The target is a DUF1902 domain-containing protein from Gammaproteobacteria: MKKTFNLDHPKIKVPRVVDSVKHEIRKFLKKERKKPLPSDTKYWGFDCRCGQSEEAAAVVELPLLMETIDDLVANNVMTIYVEITAKAVKVEDSPR

The starting design is a 70-residue minibinder: SSHELAEKIAREVRAYMEQLKAQAAVNGDYDEDLKMMDEFIKSIGGEENPEVKRLKEEFKAFIEKMKAKQ

A model of the two together, with the target as the first chain:
Amino acid sequence: MKKTFNLDHPKIKVPRVVDSVKHEIRKFLKKERKKPLPSDTKYWGFDCRCGQSEEAAAVVELPLLMETIDDLVANNVMTIYVEITAKAVKVEDSPR
Amino acid sequence: SSHELAEKIAREVRAYMEQLKAQAAVNGDYDEDLKMMDEFIKSIGGEENPEVKRLKEEFKAFIEKMKAKQ
């Protein structure tokens, strides 16, 4: 997922728009977690970036993503960029 | 050695447990998380490892706490 969300909706209050954003993120994670694992892959991991724009986005630990969104909203940020990249966590390479 | 293999298995199970905890914090399917943990332990041969048994109980306790918040 690489998506910019606009929280400034003409008919929907900000808290409801934020709930919709969080729902979309949860739906994406559920879908990605269930994808078949590639060969040599132990499990899916996820890398997250979040900020007021793609350019301003910083790396965020997955369990802090929703809190980061709430913090941006509390600081009156009305455009939120979310990036979630599924990563195949490979079998650990032995020394040889 | 078998001791070194057992320690590696426990480290891999802990790493996976922390990944599942992170995912549960955002959008846990708690029954599926428990299943995925059990399947990973079986796949790596950790079912009889004492530290893995402790990690499994730690993960169950975490999931129960998450369910209680729902």

The site spans a target strand, from Lys42 to Phe46, and helical stretches that carry both basic residues (Arg26, Lys30, Arg33) and nonpolar ones (Leu29, Leu62, Pro63, Met66). The binder meets this surface with its first two helices. Every structure and binding effect here comes from a computational model's assessment of the interface, with nothing measured. Each step makes one substitution in the template, meaning the best design so far.

The first step, Leu20 to Phe in the binder's first helix, is expected to hurt binding. The leucine only grazes the target's Arg33, and with phenylalanine the binder cannot be placed reliably. The ring may be too bulky here, but there are no dependable new contacts to confirm it.

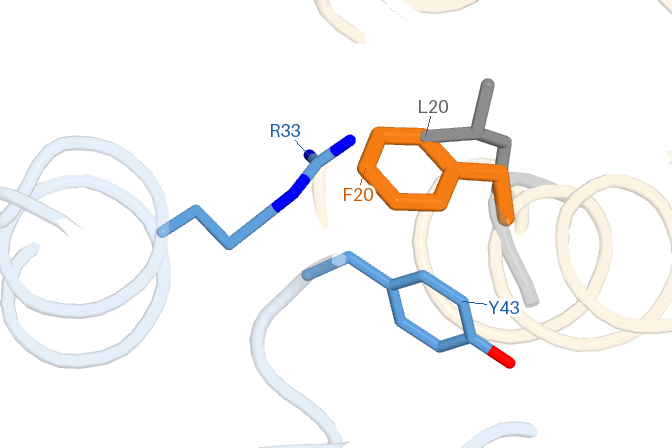
Binder Leu20 to Phe, with the old side chain in gray, the new one in orange, and target residues Arg33 and Tyr43 in blue. Here and below, any dashes link polar atoms that lie close in one sampled model; some don't hold up in repeat predictions, and the text doesn't count them.

Next door, Gln19 to Asp is a predicted loss. Glutamine rests against the target's Tyr43, whereas the aspartate variant has no well-defined position on the target. One plausible cost is bringing a negative charge, which prefers to stay in water, up against an aromatic surface.

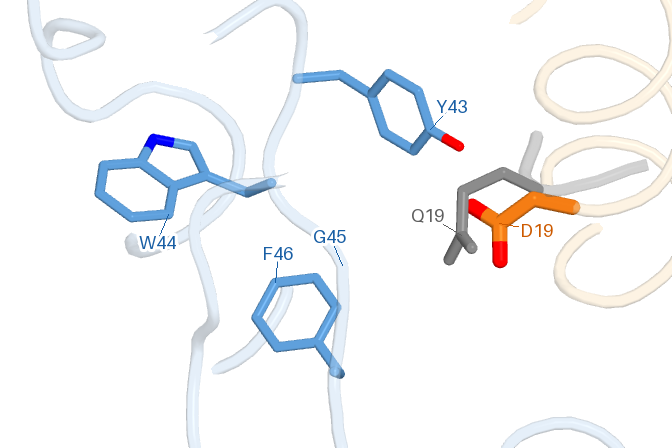
Gln19 to Asp beside the target's Tyr43, Trp44, Gly45 and Phe46.

Changing Glu48 to Asn, in a binder loop, leaves predicted binding about the same. Neither side chain makes a lasting contact with the target, which fits the neutral result. The starting design remains the template.

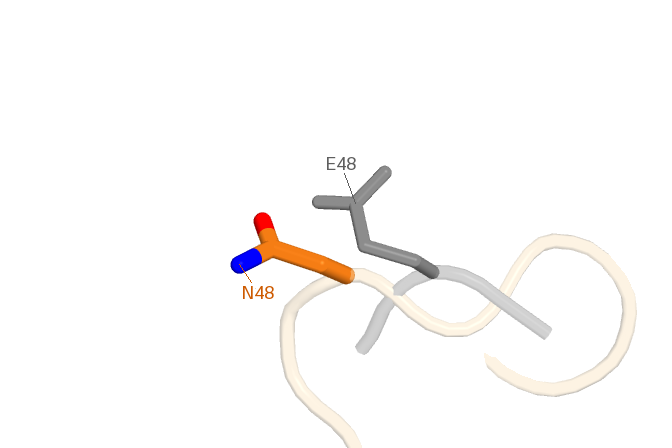
Glu48 to Asn, with no target residue close enough to draw.

Glu12 to Pro, in the first helix, is predicted to boost binding. The glutamate's salt bridge to the target's Lys42 gives way to proline packing against target Val91, and the binder's Glu32 picks up a contact with target Lys34. Proline usually strains a helix, so the nonpolar contact or a small shift in how the binder sits may outweigh that cost. Pro12 joins the template.

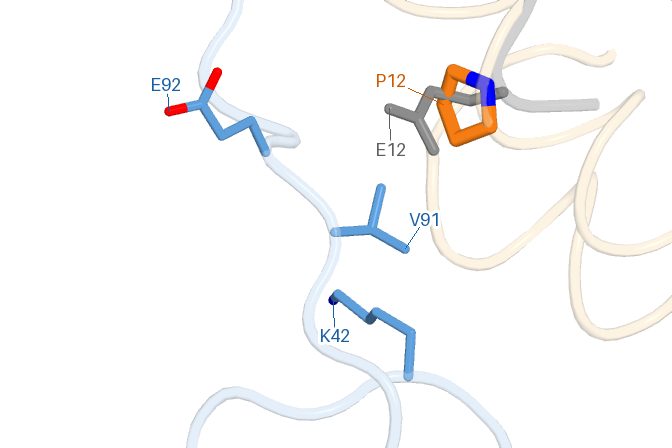
Glu12 to Pro near the target's Lys42, Val91 and Glu92.

In the second helix, Phe40 to Ile brings a large predicted loss. Phenylalanine lies against the target's Tyr43, and with isoleucine no trustworthy arrangement of the complex emerges. A shorter, branched side chain probably cannot stand in for one ring meeting another.

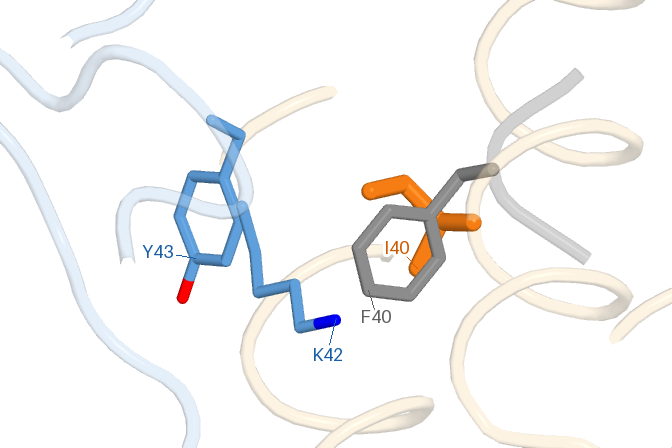
Phe40 to Ile with the target's Lys42 and Tyr43.

At the same position, Phe40 to Tyr is expected to give a weaker binder. The new ring leans on the target's Lys42 instead of Tyr43. Tyrosine adds only a hydroxyl, so being aromatic is apparently not enough, and the polar tip may steer the ring away from its former partner.

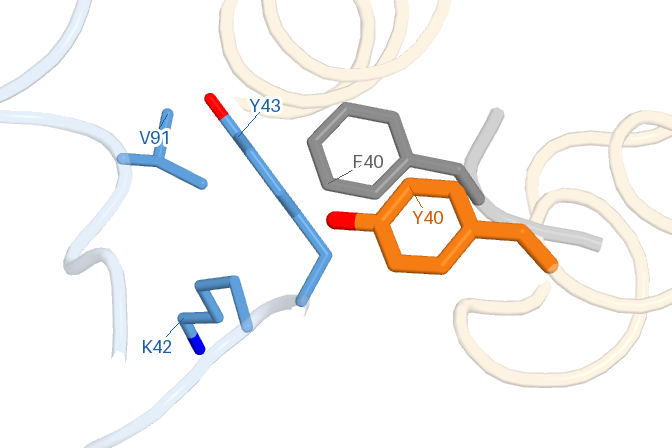
Phe40 to Tyr among the target's Lys42, Tyr43 and Val91.

Gln19 to Asn makes no clear difference to predicted binding. In the template, glutamine touches the target's Tyr43 and Gly45; asparagine keeps Tyr43 and hydrogen bonds to the backbone of target Trp44. That bond may be offset elsewhere, as the binder's Glu32 and Phe40 part from target Lys34 and Tyr43, respectively. Gln19 stays, though the contrast with aspartate suggests that neutrality matters more here than length.

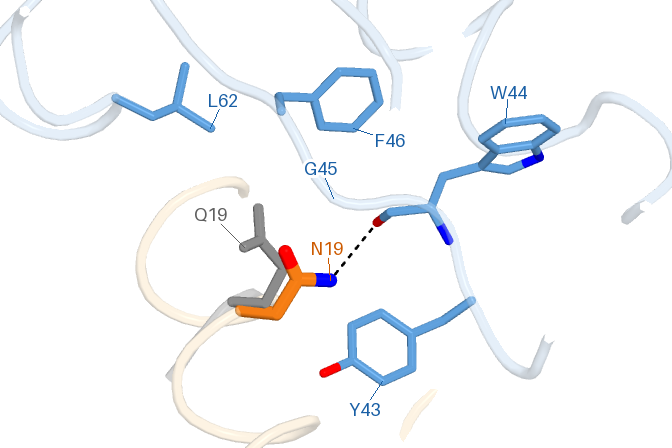
Gln19 to Asn alongside target residues Tyr43 to Phe46 and Leu62.

A turn further along the first helix, Gln23 to Ala is predicted to diminish binding sharply. Glutamine both hydrogen bonds to the target's Arg33 and sits against its Phe46. A lone methyl group cannot form that bond and has little reach, which may be why the variant finds no convincing placement.

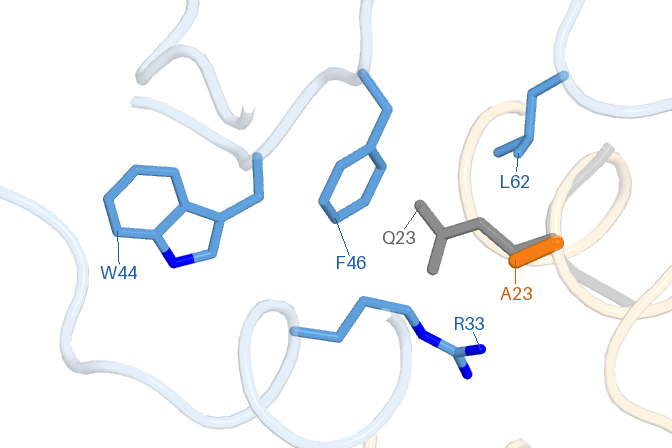
Gln23 to Ala facing the target's Arg33, Trp44, Phe46 and Leu62.

Pro12 to Lys is expected to hurt. Lysine keeps proline's contact with the target's Val91 and adds one with its Glu92, so the contacts alone do not explain the result. Proline's advantage over both glutamate and lysine may lie in its compact shape or its effect on the backbone.

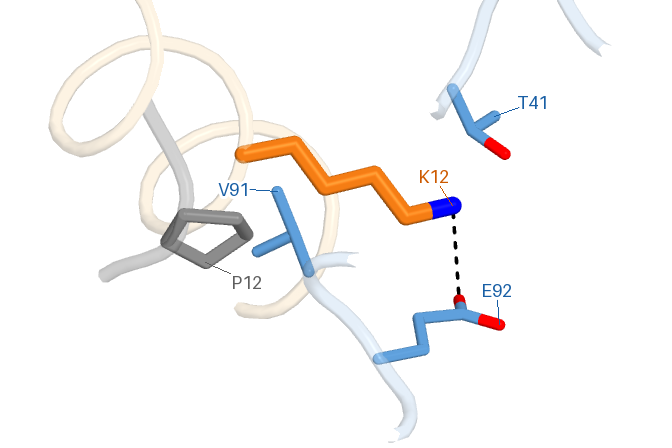
Pro12 to Lys near the target's Thr41, Val91 and Glu92.

With Phe40 to Leu, the design is expected to be a much weaker binder. Leucine meets the target's Lys42 in place of Tyr43, and a new salt bridge from the binder's Asp29 to target Lys30 does not make up the difference. None of the three replacements shows phenylalanine's contact with Tyr43, and the two without a ring fare worst, suggesting that a flat, nonpolar ring suits this spot.

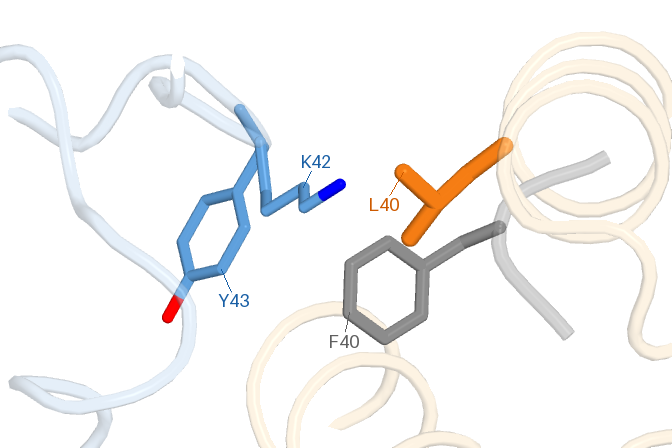
Phe40 to Leu beside the target's Lys42 and Tyr43.

Gln23 to Glu yields a predicted gain. The hydrogen bond to the target's Arg33 becomes a salt bridge, while the contact with target Phe46 survives. Glutamate is nearly the same shape as glutamine, so it probably adds charge attraction without disturbing the fit. The template now carries Pro12 and Glu23.

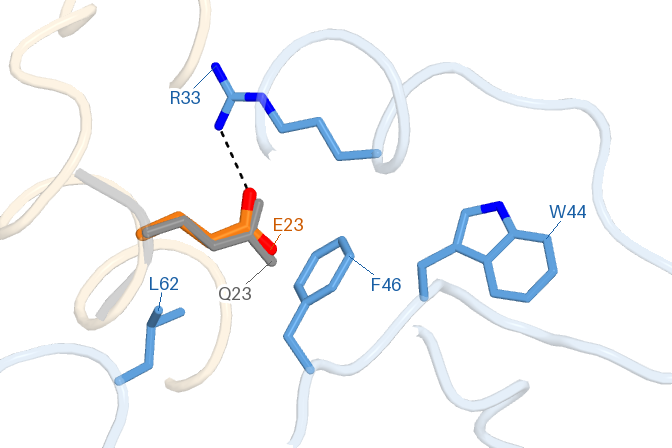
Gln23 to Glu with the target's Arg33, Trp44, Phe46 and Leu62.

On the binder's second helix, Asp33 to Thr is expected to hurt considerably. Aspartate forms its own salt bridge with the target's Arg33, while threonine holds no stable contact. The binder's Asp29 switches from packing against target Lys30 to a salt bridge with it, but that pairing appears to be a poor substitute for the one lost.

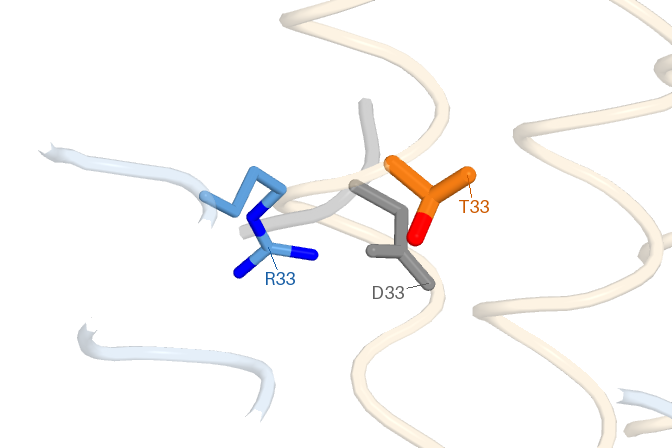
Binder Asp33 to Thr opposite the target's Arg33.

Ala25 to Val, in the first helix, is expected to help. Both residues sit against the target's Pro63, so the gain involves no new partner. Valine's extra methyl groups likely cover more of the nonpolar proline ring. Val25 is carried forward with Pro12 and Glu23.

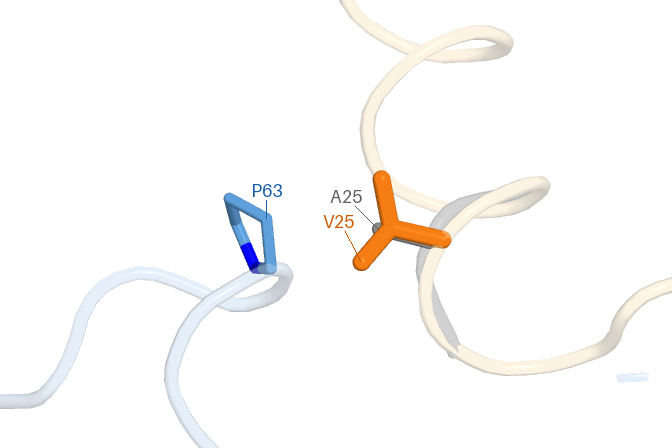
Ala25 to Val next to the target's Pro63.

Earlier in that helix, Ile9 to Gln has essentially no predicted effect. Neither residue engages the target consistently, so the switch from nonpolar to polar probably matters little to the interface. The template keeps Ile9.

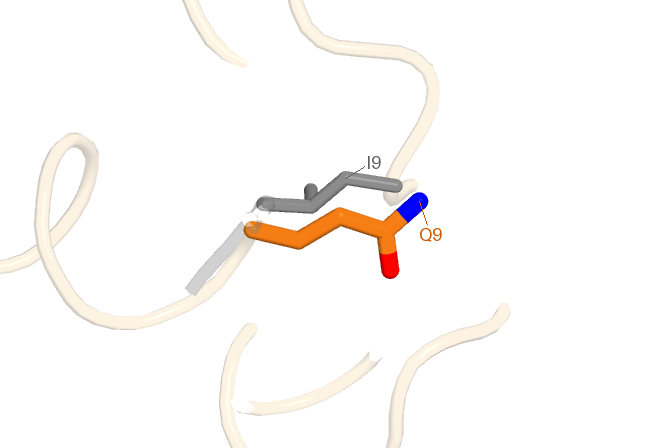
Ile9 to Gln, with no target residue near enough to appear.

Ala22 to Gly, also in the first helix, produces a steep predicted loss. Alanine nestles against the target's Leu62 and Pro63, which glycine hardly reaches. Removing the methyl group probably leaves a gap at this nonpolar patch, and glycine's flexibility may loosen the helix as well.

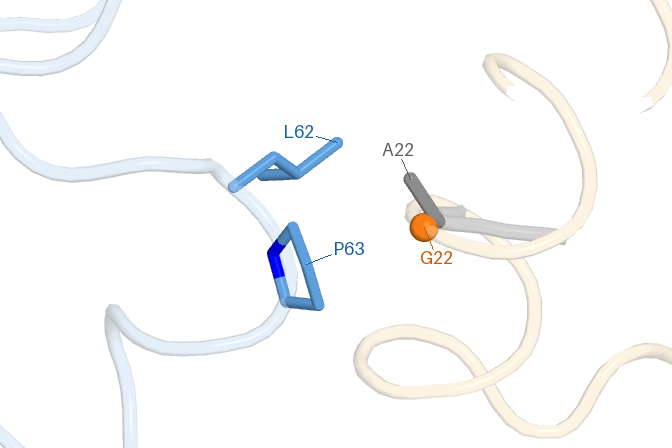
Ala22 to Gly by the target's Leu62 and Pro63.

Asp33 to Glu is predicted to diminish binding. The salt bridge to the target's Arg33 remains, but the binder's Glu23 no longer packs against target Phe46, nor its Asp29 against target Lys30. The longer side chain may keep its partner only by shifting the surrounding interface. Taken with the larger loss for threonine, this suggests that both charge and length count.

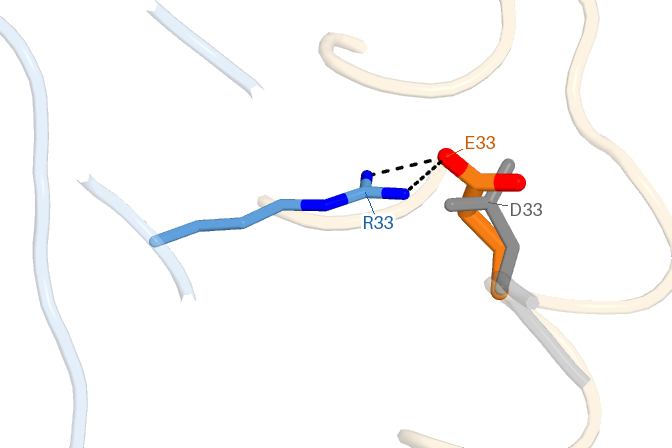
Binder Asp33 to Glu beside the target's Arg33.

Leu20 to Phe, now tried in the current template, is expected to give a far weaker binder. The ring presses on the target's Arg33, which leucine only brushes, and the binder's Asp29 loses a salt bridge to that arginine. The added bulk may disturb the charge pairs around it. This substitution is thus a predicted loss in two different backgrounds.

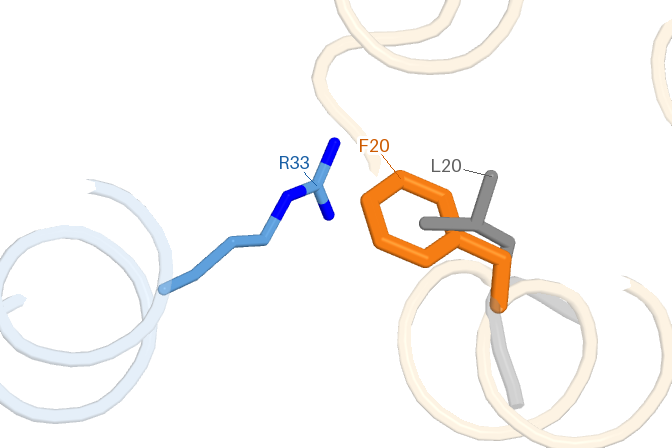
Leu20 to Phe next to the target's Arg33.

Ala22 to Tyr is a large predicted loss. Where alanine simply fits against the target's Leu62 and Pro63, tyrosine hydrogen bonds to target Glu61, Arg96 and the Leu62 backbone, and lies against Pro63 and Arg96. The binder's Ala15 also reaches target Val91. However, the binder loses Asn27's contact with target Lys30, Asp29's salt bridge to target Arg33 and Phe40's contact with target Tyr43. The big ring seems to win local contacts by levering the rest of the binder out of place.

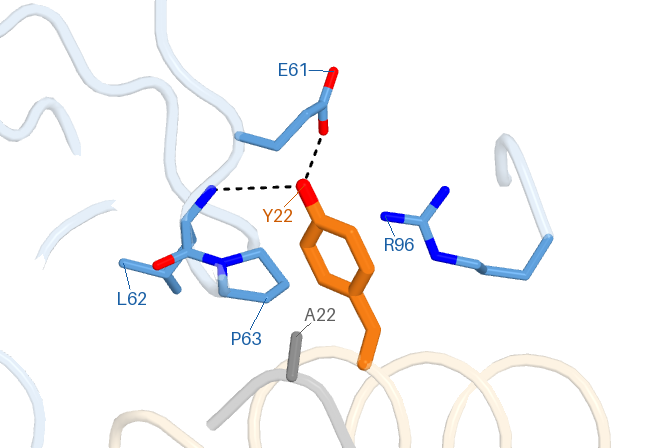
Ala22 to Tyr among the target's Glu61, Leu62, Pro63 and Arg96.

Tyr16 to Asp, in the first helix, is predicted to diminish binding greatly. Tyrosine rests on the target's Tyr43, and with aspartate the binder's placement becomes uncertain. The likely cause is exchanging a broad ring for a small charged group against an aromatic surface.

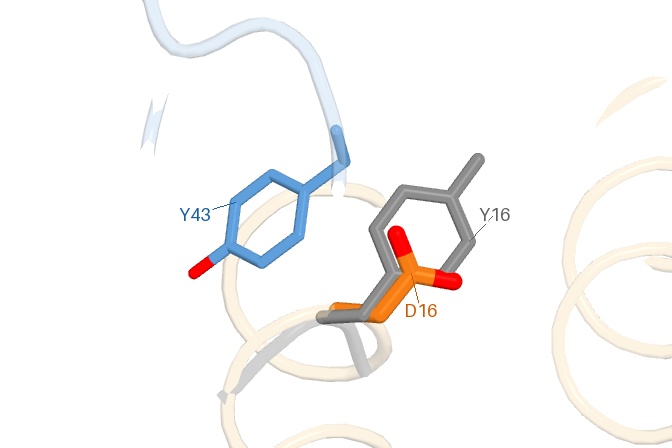
Tyr16 to Asp near the target's Tyr43, with the variant laid onto the earlier design's pose.

The best design overall combines Glu12 to Pro, Gln23 to Glu and Ala25 to Val. Its interface is modelled with confidence, and it is expected to be a much stronger binder than the starting design.

Its sequence is: SSHELAEKIARPVRAYMEQLKAEAVVNGDYDEDLKMMDEFIKSIGGEENPEVKRLKEEFKAFIEKMKAKQ

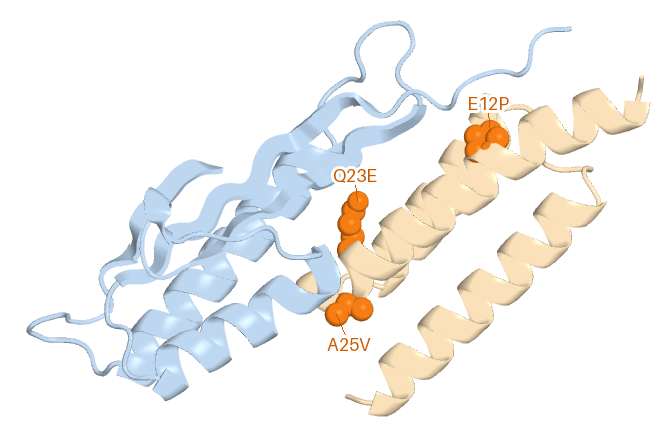
The whole final complex, with the target in pale blue, the binder in pale orange and the side chains that differ from the start as orange spheres.

Against this target, the predictions favor a binder that serves three patches at once. The first is the target's Arg33, which draws salt bridges from the binder's Glu23, Asp29 and Asp33, with Met36 packed alongside. The choice of acid matters: glutamate does best among the residues tried at position 23, where it also touches target Phe46, and the shorter aspartate does best at 33. Nearby position 20 prefers leucine to the bulkier phenylalanine.

The second is the target's Tyr43, met by the binder's Tyr16, Gln19 and Phe40. Here the predictions favor keeping the ring at 16, a neutral amide at 19 and specifically phenylalanine at 40.

The third is the nonpolar surface around the target's Leu62 and Pro63, which suits small hydrophobic side chains: alanine at binder position 22 and valine at 25. The binder's Val26 also covers target Leu29, Leu62 and Met66, though no step tests it. Beyond these patches, proline is the preferred residue of those tried at binder position 12, against target Val91, while the substitutions at 9 and 48 make little difference.

The predictions argue against aspartate facing the target's Tyr43, against removing or crowding the binder's partners for target Arg33, and against either glycine or a large ring at binder position 22. They also disfavor new contacts that come at the expense of those already holding these three patches.